Substitutions in a minibinder against Streptomyces NarL

The target is a Streptomyces nitrate/nitrite response regulator of the NarL two-component family, or possibly one domain of it.

Target sequence: MHPSHAGDQRENGRRQPDFAALTRRETQVLALLASGQPNRSLARQLGISERTVRAHITSLTRKLGIPTRIEAALLAFQYRDTLSAP

Starting design, a minibinder of 64 residues: QSSRNLVTYAIALILRALVRKQWKEYKAYHKKAGEPPDPEDAADFERVLSPEGFEKVVKRMLNQ

Folding the sequences together gives this model.
Amino acid sequence: MHPSHAGDQRENGRRQPDFAALTRRETQVLALLASGQPNRSLARQLGISERTVRAHITSLTRKLGIPTRIEAALLAFQYRDTLSAP
Amino acid sequence: QSSRNLVTYAIALILRALVRKQWKEYKAYHKKAGEPPDPEDAADFERVLSPEGFEKVVKRMLNQ
């Protein structure tokens, strides 16, 4: 049996998404997803292409263990105070 | 019924309302921009708002 079961359940520490795994750009994208903006609006706001925004969303959802930008937006809303900390 | 069941139910209602709001705003942005929605995003919204899909979303959000 593989001994790695890190981060699945913790009675002392509340599990939260591993925001530290995100790059600075991925964190910016995640925080903006809470606003409900489409990829084009995010791309314009960040000065990058829509394709690059999609790549960031794919990468951040993979790192956070969630399947969609919709869940990413829900996480961003839930943890907005944490995400606003530099 | 316990207070935990009421809290879980209330959280699910809030999450569903947030997803519906996201979808509405997403469509409004594309309409204003004169561009069609991304088909993958539209499919994701439809799946997440389905009964089975939404149950999975609630479980994931509460099991974080």

The site includes the target's Ser35 to Arg44 stretch, with Pro38 and Arg40, and its Pro67 to Gln78 stretch, where nonpolar Ile70, Leu74 and Phe77 lie beside charged Arg69 and Glu71. All structures and binding effects here are computed by a model, not measured.

The first variant carries His30→Asn in binder helix 1, where the histidine rests against the target's Pro38. It ranks far higher than the start and becomes the running best. Asn30 makes no consistent target contact at this stage, so the contacts do not explain the gain.

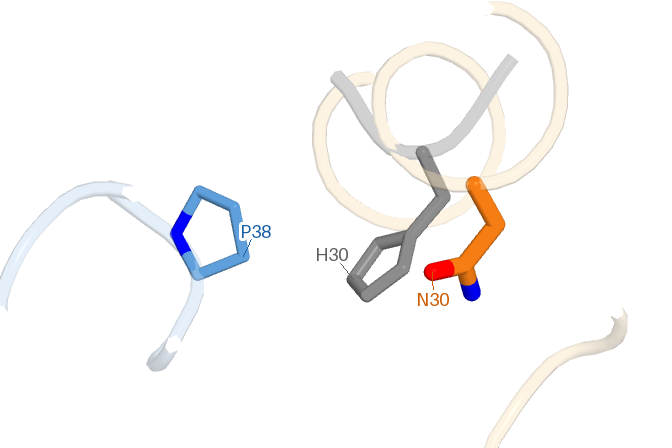
His30→Asn near target Pro38, with the old side chain gray, the new one orange and the target's residues blue. Throughout, dashed lines are the polar contacts of just the one model drawn; only those that persist from model to model count as bonds in the text.

Glu35→Pro replaces a binder loop residue that forms a salt bridge with the target's Arg40. Predicted binding is greatly reduced, and Glu35 stays. The model cannot place this variant reliably, perhaps because proline both removes the charge and restricts the loop's backbone.

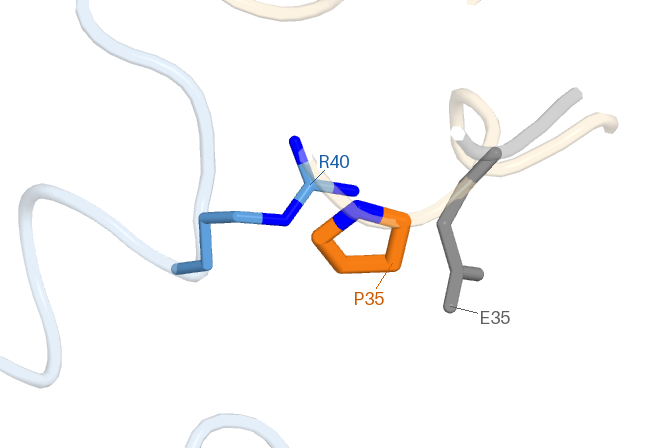
Glu35→Pro with target Arg40.

Met61→His changes a helix 3 residue lying against the target's Leu74 and Leu75. The variant ranks higher and is kept. His61 only grazes the target's Gln78, which suggests that the methionine's packing is dispensable but leaves the improvement unexplained.

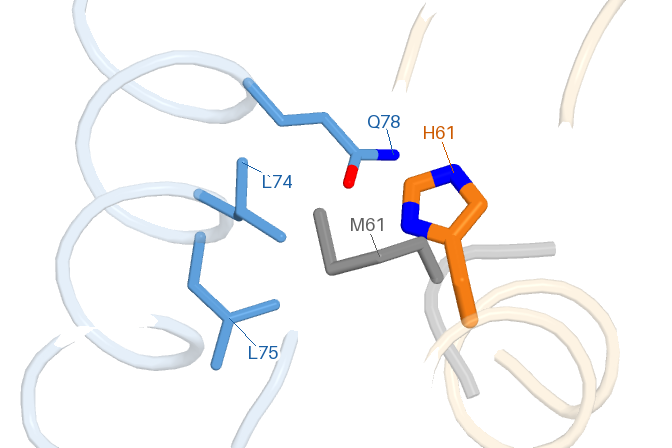
Met61→His with target Leu74, Leu75 and Gln78.

Tyr29→His + Glu35→Asp alters a helix 1 tyrosine that covers the target's Gly36, Gln37 and Pro38, and the loop glutamate, now resting against target Arg40. Predicted binding improves, and both substitutions carry forward. His29 still meets Gln37 and Pro38 and adds a hydrogen bond to the backbone of target Ser35, while Asp35 forms salt bridges with target Arg40 and Arg44. Either set of polar contacts could account for the gain.

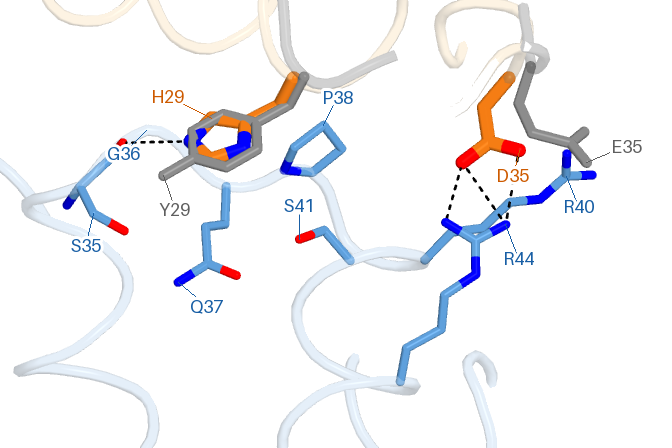
Tyr29→His + Glu35→Asp with target Ser35 to Pro38, Arg40 and Arg44.

In helix 2, Asp44→Arg reverses the charge of a residue that lightly brushes the target's Thr68 and Ile70. This variant ranks far lower and is dropped. No dependable bound arrangement emerges, possibly because a long, positive side chain is unwelcome near the target's Arg69.

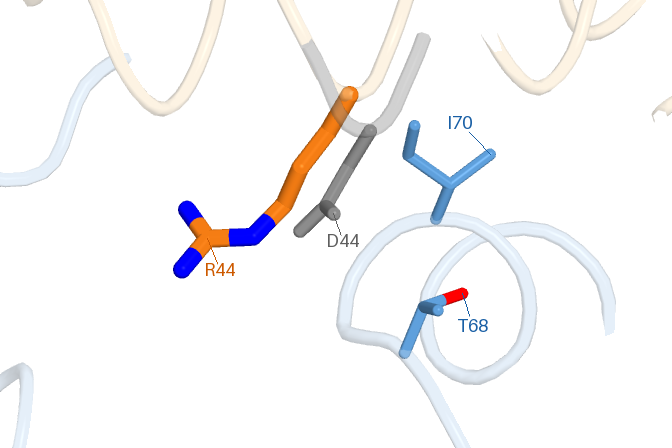
Asp44→Arg with target Thr68 and Ile70.

His29→Thr replaces the histidine that bonds to the target's Ser35 backbone and touches Gln37 and Pro38. By the model, the variant is less likely to bind, so His29 remains. Thr29 reaches only Pro38. It is probably too short to do the histidine's job, and a new backbone hydrogen bond between binder Tyr26 and target Gly36 does not appear to compensate.

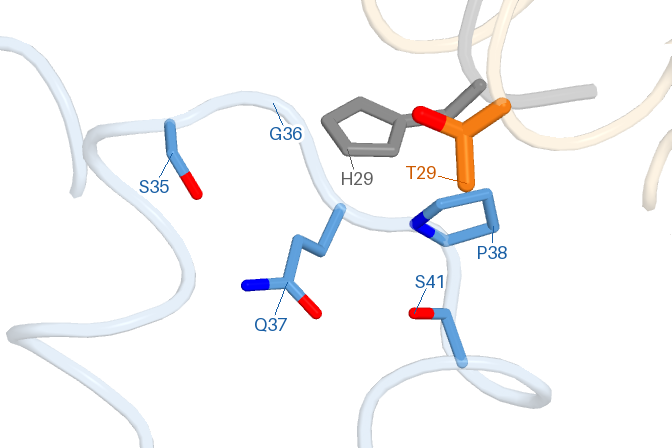
His29→Thr with target Ser35 to Pro38 and Ser41.

Arg60→Trp, in helix 3, exchanges an arginine that lies on the target's Pro67 and pairs with its Glu71. It ranks far worse, leaving the running best unchanged. Trp60 spreads over target Ile66, Glu71, Leu74 and Leu75, but the salt bridge is gone. Binder Val57 also leaves Glu71, and binder Gln22 gives up target Ile70 for the backbone of Ala73. The large ring seems to gain its packing at the expense of more useful interactions.

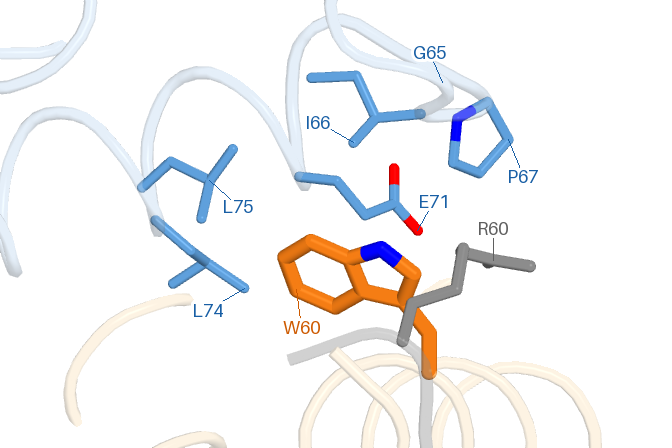
Arg60→Trp with target Ile66, Pro67, Glu71, Leu74 and Leu75.

Val19→Met + Asp35→Tyr + Phe45→Leu changes three parts of the binder. Val19 in helix 1 touches the target's Ile70 and Leu74, Asp35 pairs with its Arg40 and Arg44, and Phe45 in helix 2 also meets Ile70. Predicted binding falls sharply, and none is kept. The model finds no convincing placement. Losing the loop's charge or reshaping the nonpolar surface around Ile70 could each be responsible.

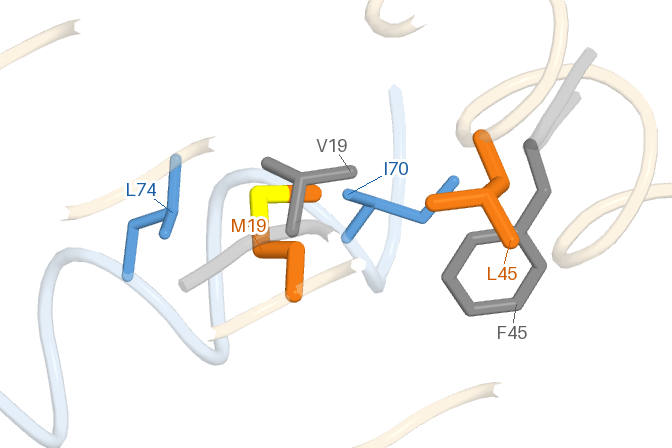
Val19→Met + Phe45→Leu with target Ile70 and Leu74, the variant overlaid on the earlier design's pose.

Pro36→Glu + Ala42→Met + Asp44→Leu involves one loop residue and two in helix 2, of which only Asp44 reaches the target, skimming Thr68 and Ile70. The variant ranks higher and becomes the running best. Leu44 settles against both target residues, while Glu36 and Met42 make no lasting contact. Nonpolar packing by the leucine is a plausible cause, though the other two may help by affecting the binder's own structure.

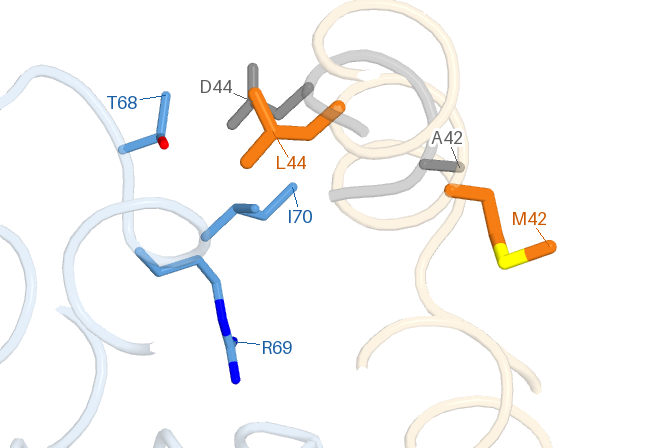
Asp44→Leu + Ala42→Met with target Thr68, Arg69 and Ile70.

Gln22→Ser + Gln64→Phe replaces two glutamines. Gln22 in helix 1 hydrogen-bonds to the target's Ile70 backbone and lies against Ile70 and Ala73, whereas terminal Gln64 has no regular partner on the target. The pair ranks far lower and is discarded. The binding mode becomes uncertain, perhaps because serine cannot reach that backbone, although Phe64 may contribute.

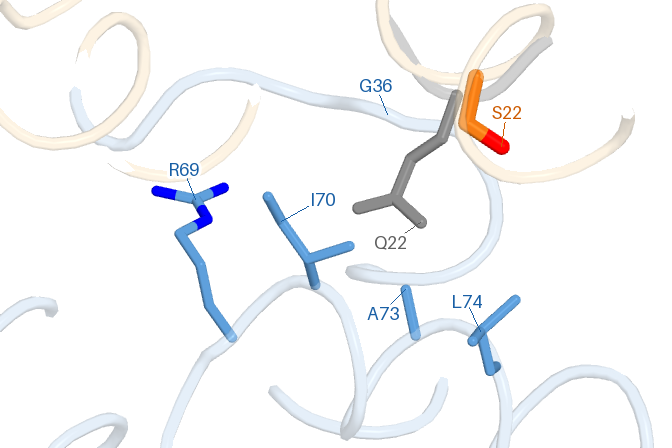
Gln22→Ser with target Ile70, Ala73 and their neighbours, the variant overlaid on the earlier design's pose.

Val57→Ile adds one carbon to a helix 3 side chain touching the target's Glu71. The model rates it much less likely to bind, and Val57 stays. Ile57 still meets Glu71, but binder Gln22 loses its hydrogen bond and packing with target Ile70. Even this little extra bulk may shift how the helices sit.

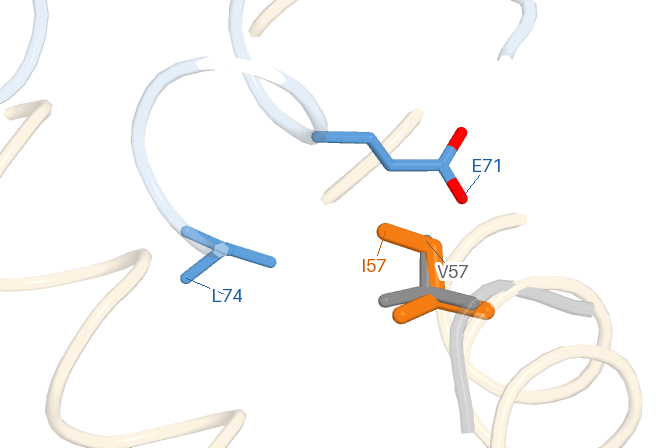
Val57→Ile with target Glu71 and Leu74.

Gln22→Asn keeps the amide but shortens the side chain that engages the target's Ile70 and Ala73. Predicted binding is greatly reduced, so Gln22 is retained. The binder docks differently, with Asn22 bonding to the backbone of target Ser35 and Gly36 and touching Gly36 and Gln37. The likely problem is reach, as it may be with serine.

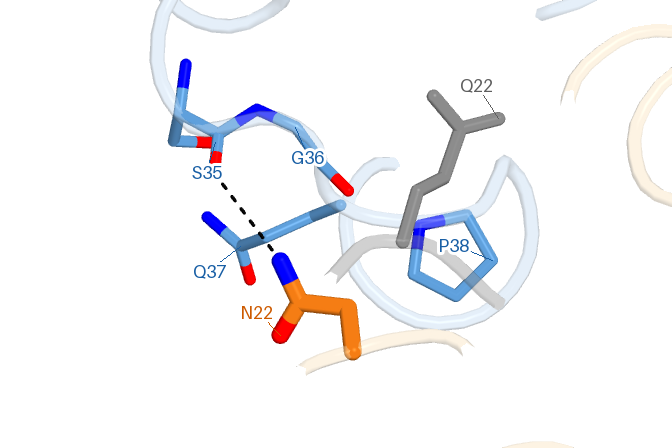
Gln22→Asn with target Ser35 to Pro38, the old binder overlaid on the new pose.

Glu25→Phe + Asn30→Lys + Val48→Phe changes two helix 1 residues and one in helix 2, which in the running best touch the target's Ser35, Pro38 and Ile70 respectively. The combination ranks far worse and is set aside. The binder sits in another arrangement, with Phe48 still on Ile70 but neither Phe25 nor Lys30 holding a contact. Crowding is possible, though no single substitution can be blamed.

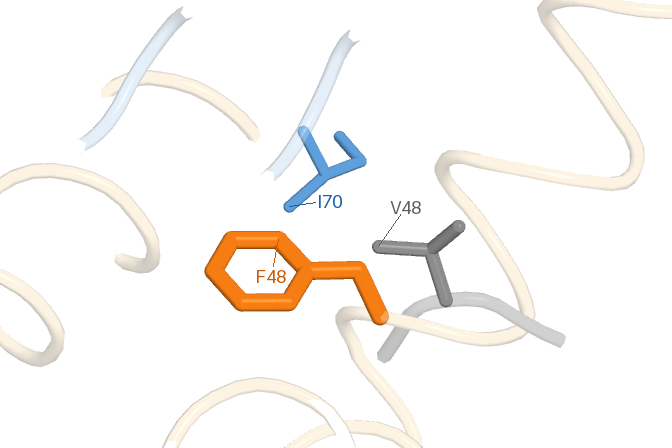
Val48→Phe with target Ile70, the old binder overlaid on the new pose.

Tyr26→Glu + Leu44→Gln + Asn63→Tyr changes one residue in each binder helix. Tyr26 rests on the target's Pro38, Leu44 lies against its Thr68 and Ile70, and Asn63 just reaches its Arg14. By the model, this variant is much less likely to bind, and none of the three carries forward. Its position on the target is unclear. Trading two packing side chains for more polar ones may be the cause, but the effects cannot be separated.

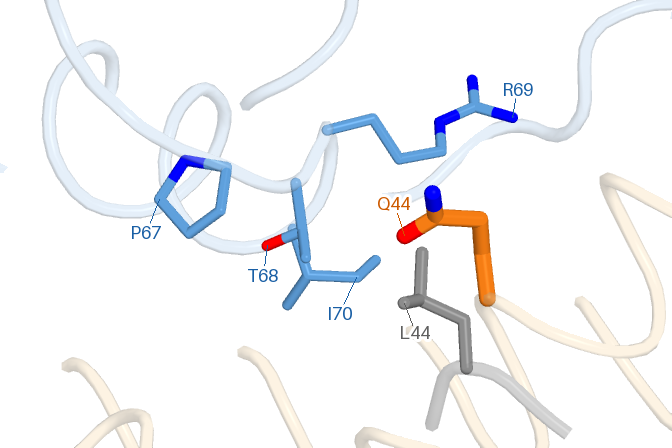
Leu44→Gln with target Pro67, Thr68, Arg69 and Ile70.

Ala33→Thr alters a helix 1 residue in faint contact with the target's Arg44. It ranks far lower, and the alanine stays. Thr33 has no stable target contact, and the binder is repositioned. The contacts offer little explanation, but a β-branched side chain may disturb the helix just ahead of the binder's Asp35 loop.

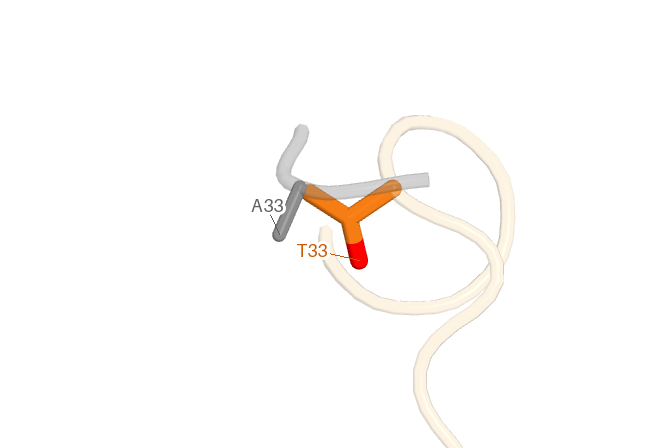
Ala33→Thr, the old binder overlaid on the new pose, with no target residue near enough to be drawn.

Tyr26→Leu + Leu44→Trp puts a smaller side chain where the tyrosine meets the target's Pro38 and a larger one where the leucine meets its Thr68 and Ile70. Predicted binding is sharply reduced, and the running best stands. The model settles on no reliable complex. Tryptophan may be too bulky for that space, or leucine may be a poor stand-in for an aromatic ring against proline.

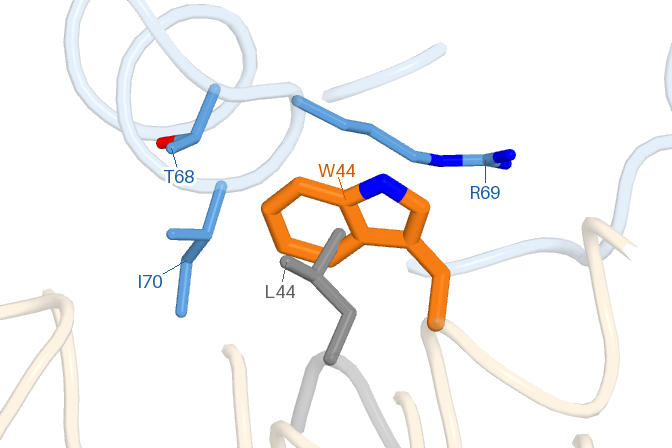
Leu44→Trp with target Thr68, Arg69 and Ile70.

The best design overall carries His30→Asn + Met61→His + Tyr29→His + Glu35→Asp + Pro36→Glu + Ala42→Met + Asp44→Leu. It ranks far higher than the start, and the model is confident of its interface.

Final sequence: QSSRNLVTYAIALILRALVRKQWKEYKAHNKKAGDEPDPEDMALFERVLSPEGFEKVVKRHLNQ

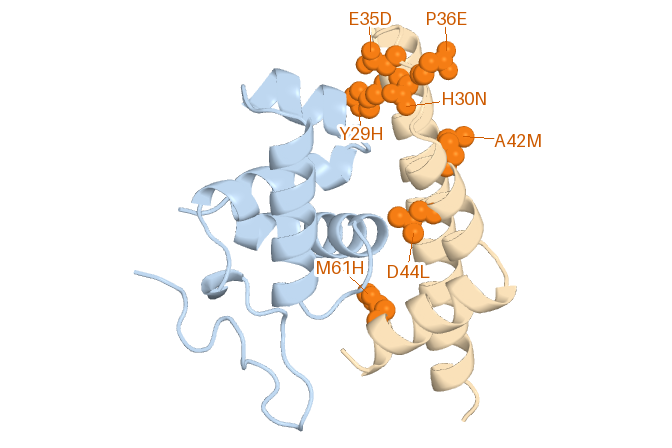
The whole final complex, with the target pale blue, the binder pale orange and the side chains that differ from the start as orange spheres.

The predictions favor a binder that covers the target's Ile70, Leu74 and Phe77 with closely fitted nonpolar side chains, here Leu18, Val19, Leu44, Phe45 and Val48. Among them, binder position 22 does best with glutamine, which is long enough to hydrogen-bond to the target's Ile70 backbone. Around target Pro38, the favored arrangement has binder Tyr26, Asn30 and His29, the last also bonding to the target's Ser35 backbone. Complementary charges complete the interface: binder Asp35 faces target Arg40 and Arg44, binder Arg60 faces target Glu71, and binder Asp41, which no variant tests, faces target Arg69.

In the binder, the predictions disfavor shorter side chains at 22 and 29, proline at 35, arginine at 44, tryptophan at 60, and even the small enlargements to threonine at 33 and isoleucine at 57. Larger side chains at 19, 44 and 48, and loss of the ring at 26, also appear in variants that rank far lower, though only alongside other substitutions, so those warnings are less certain.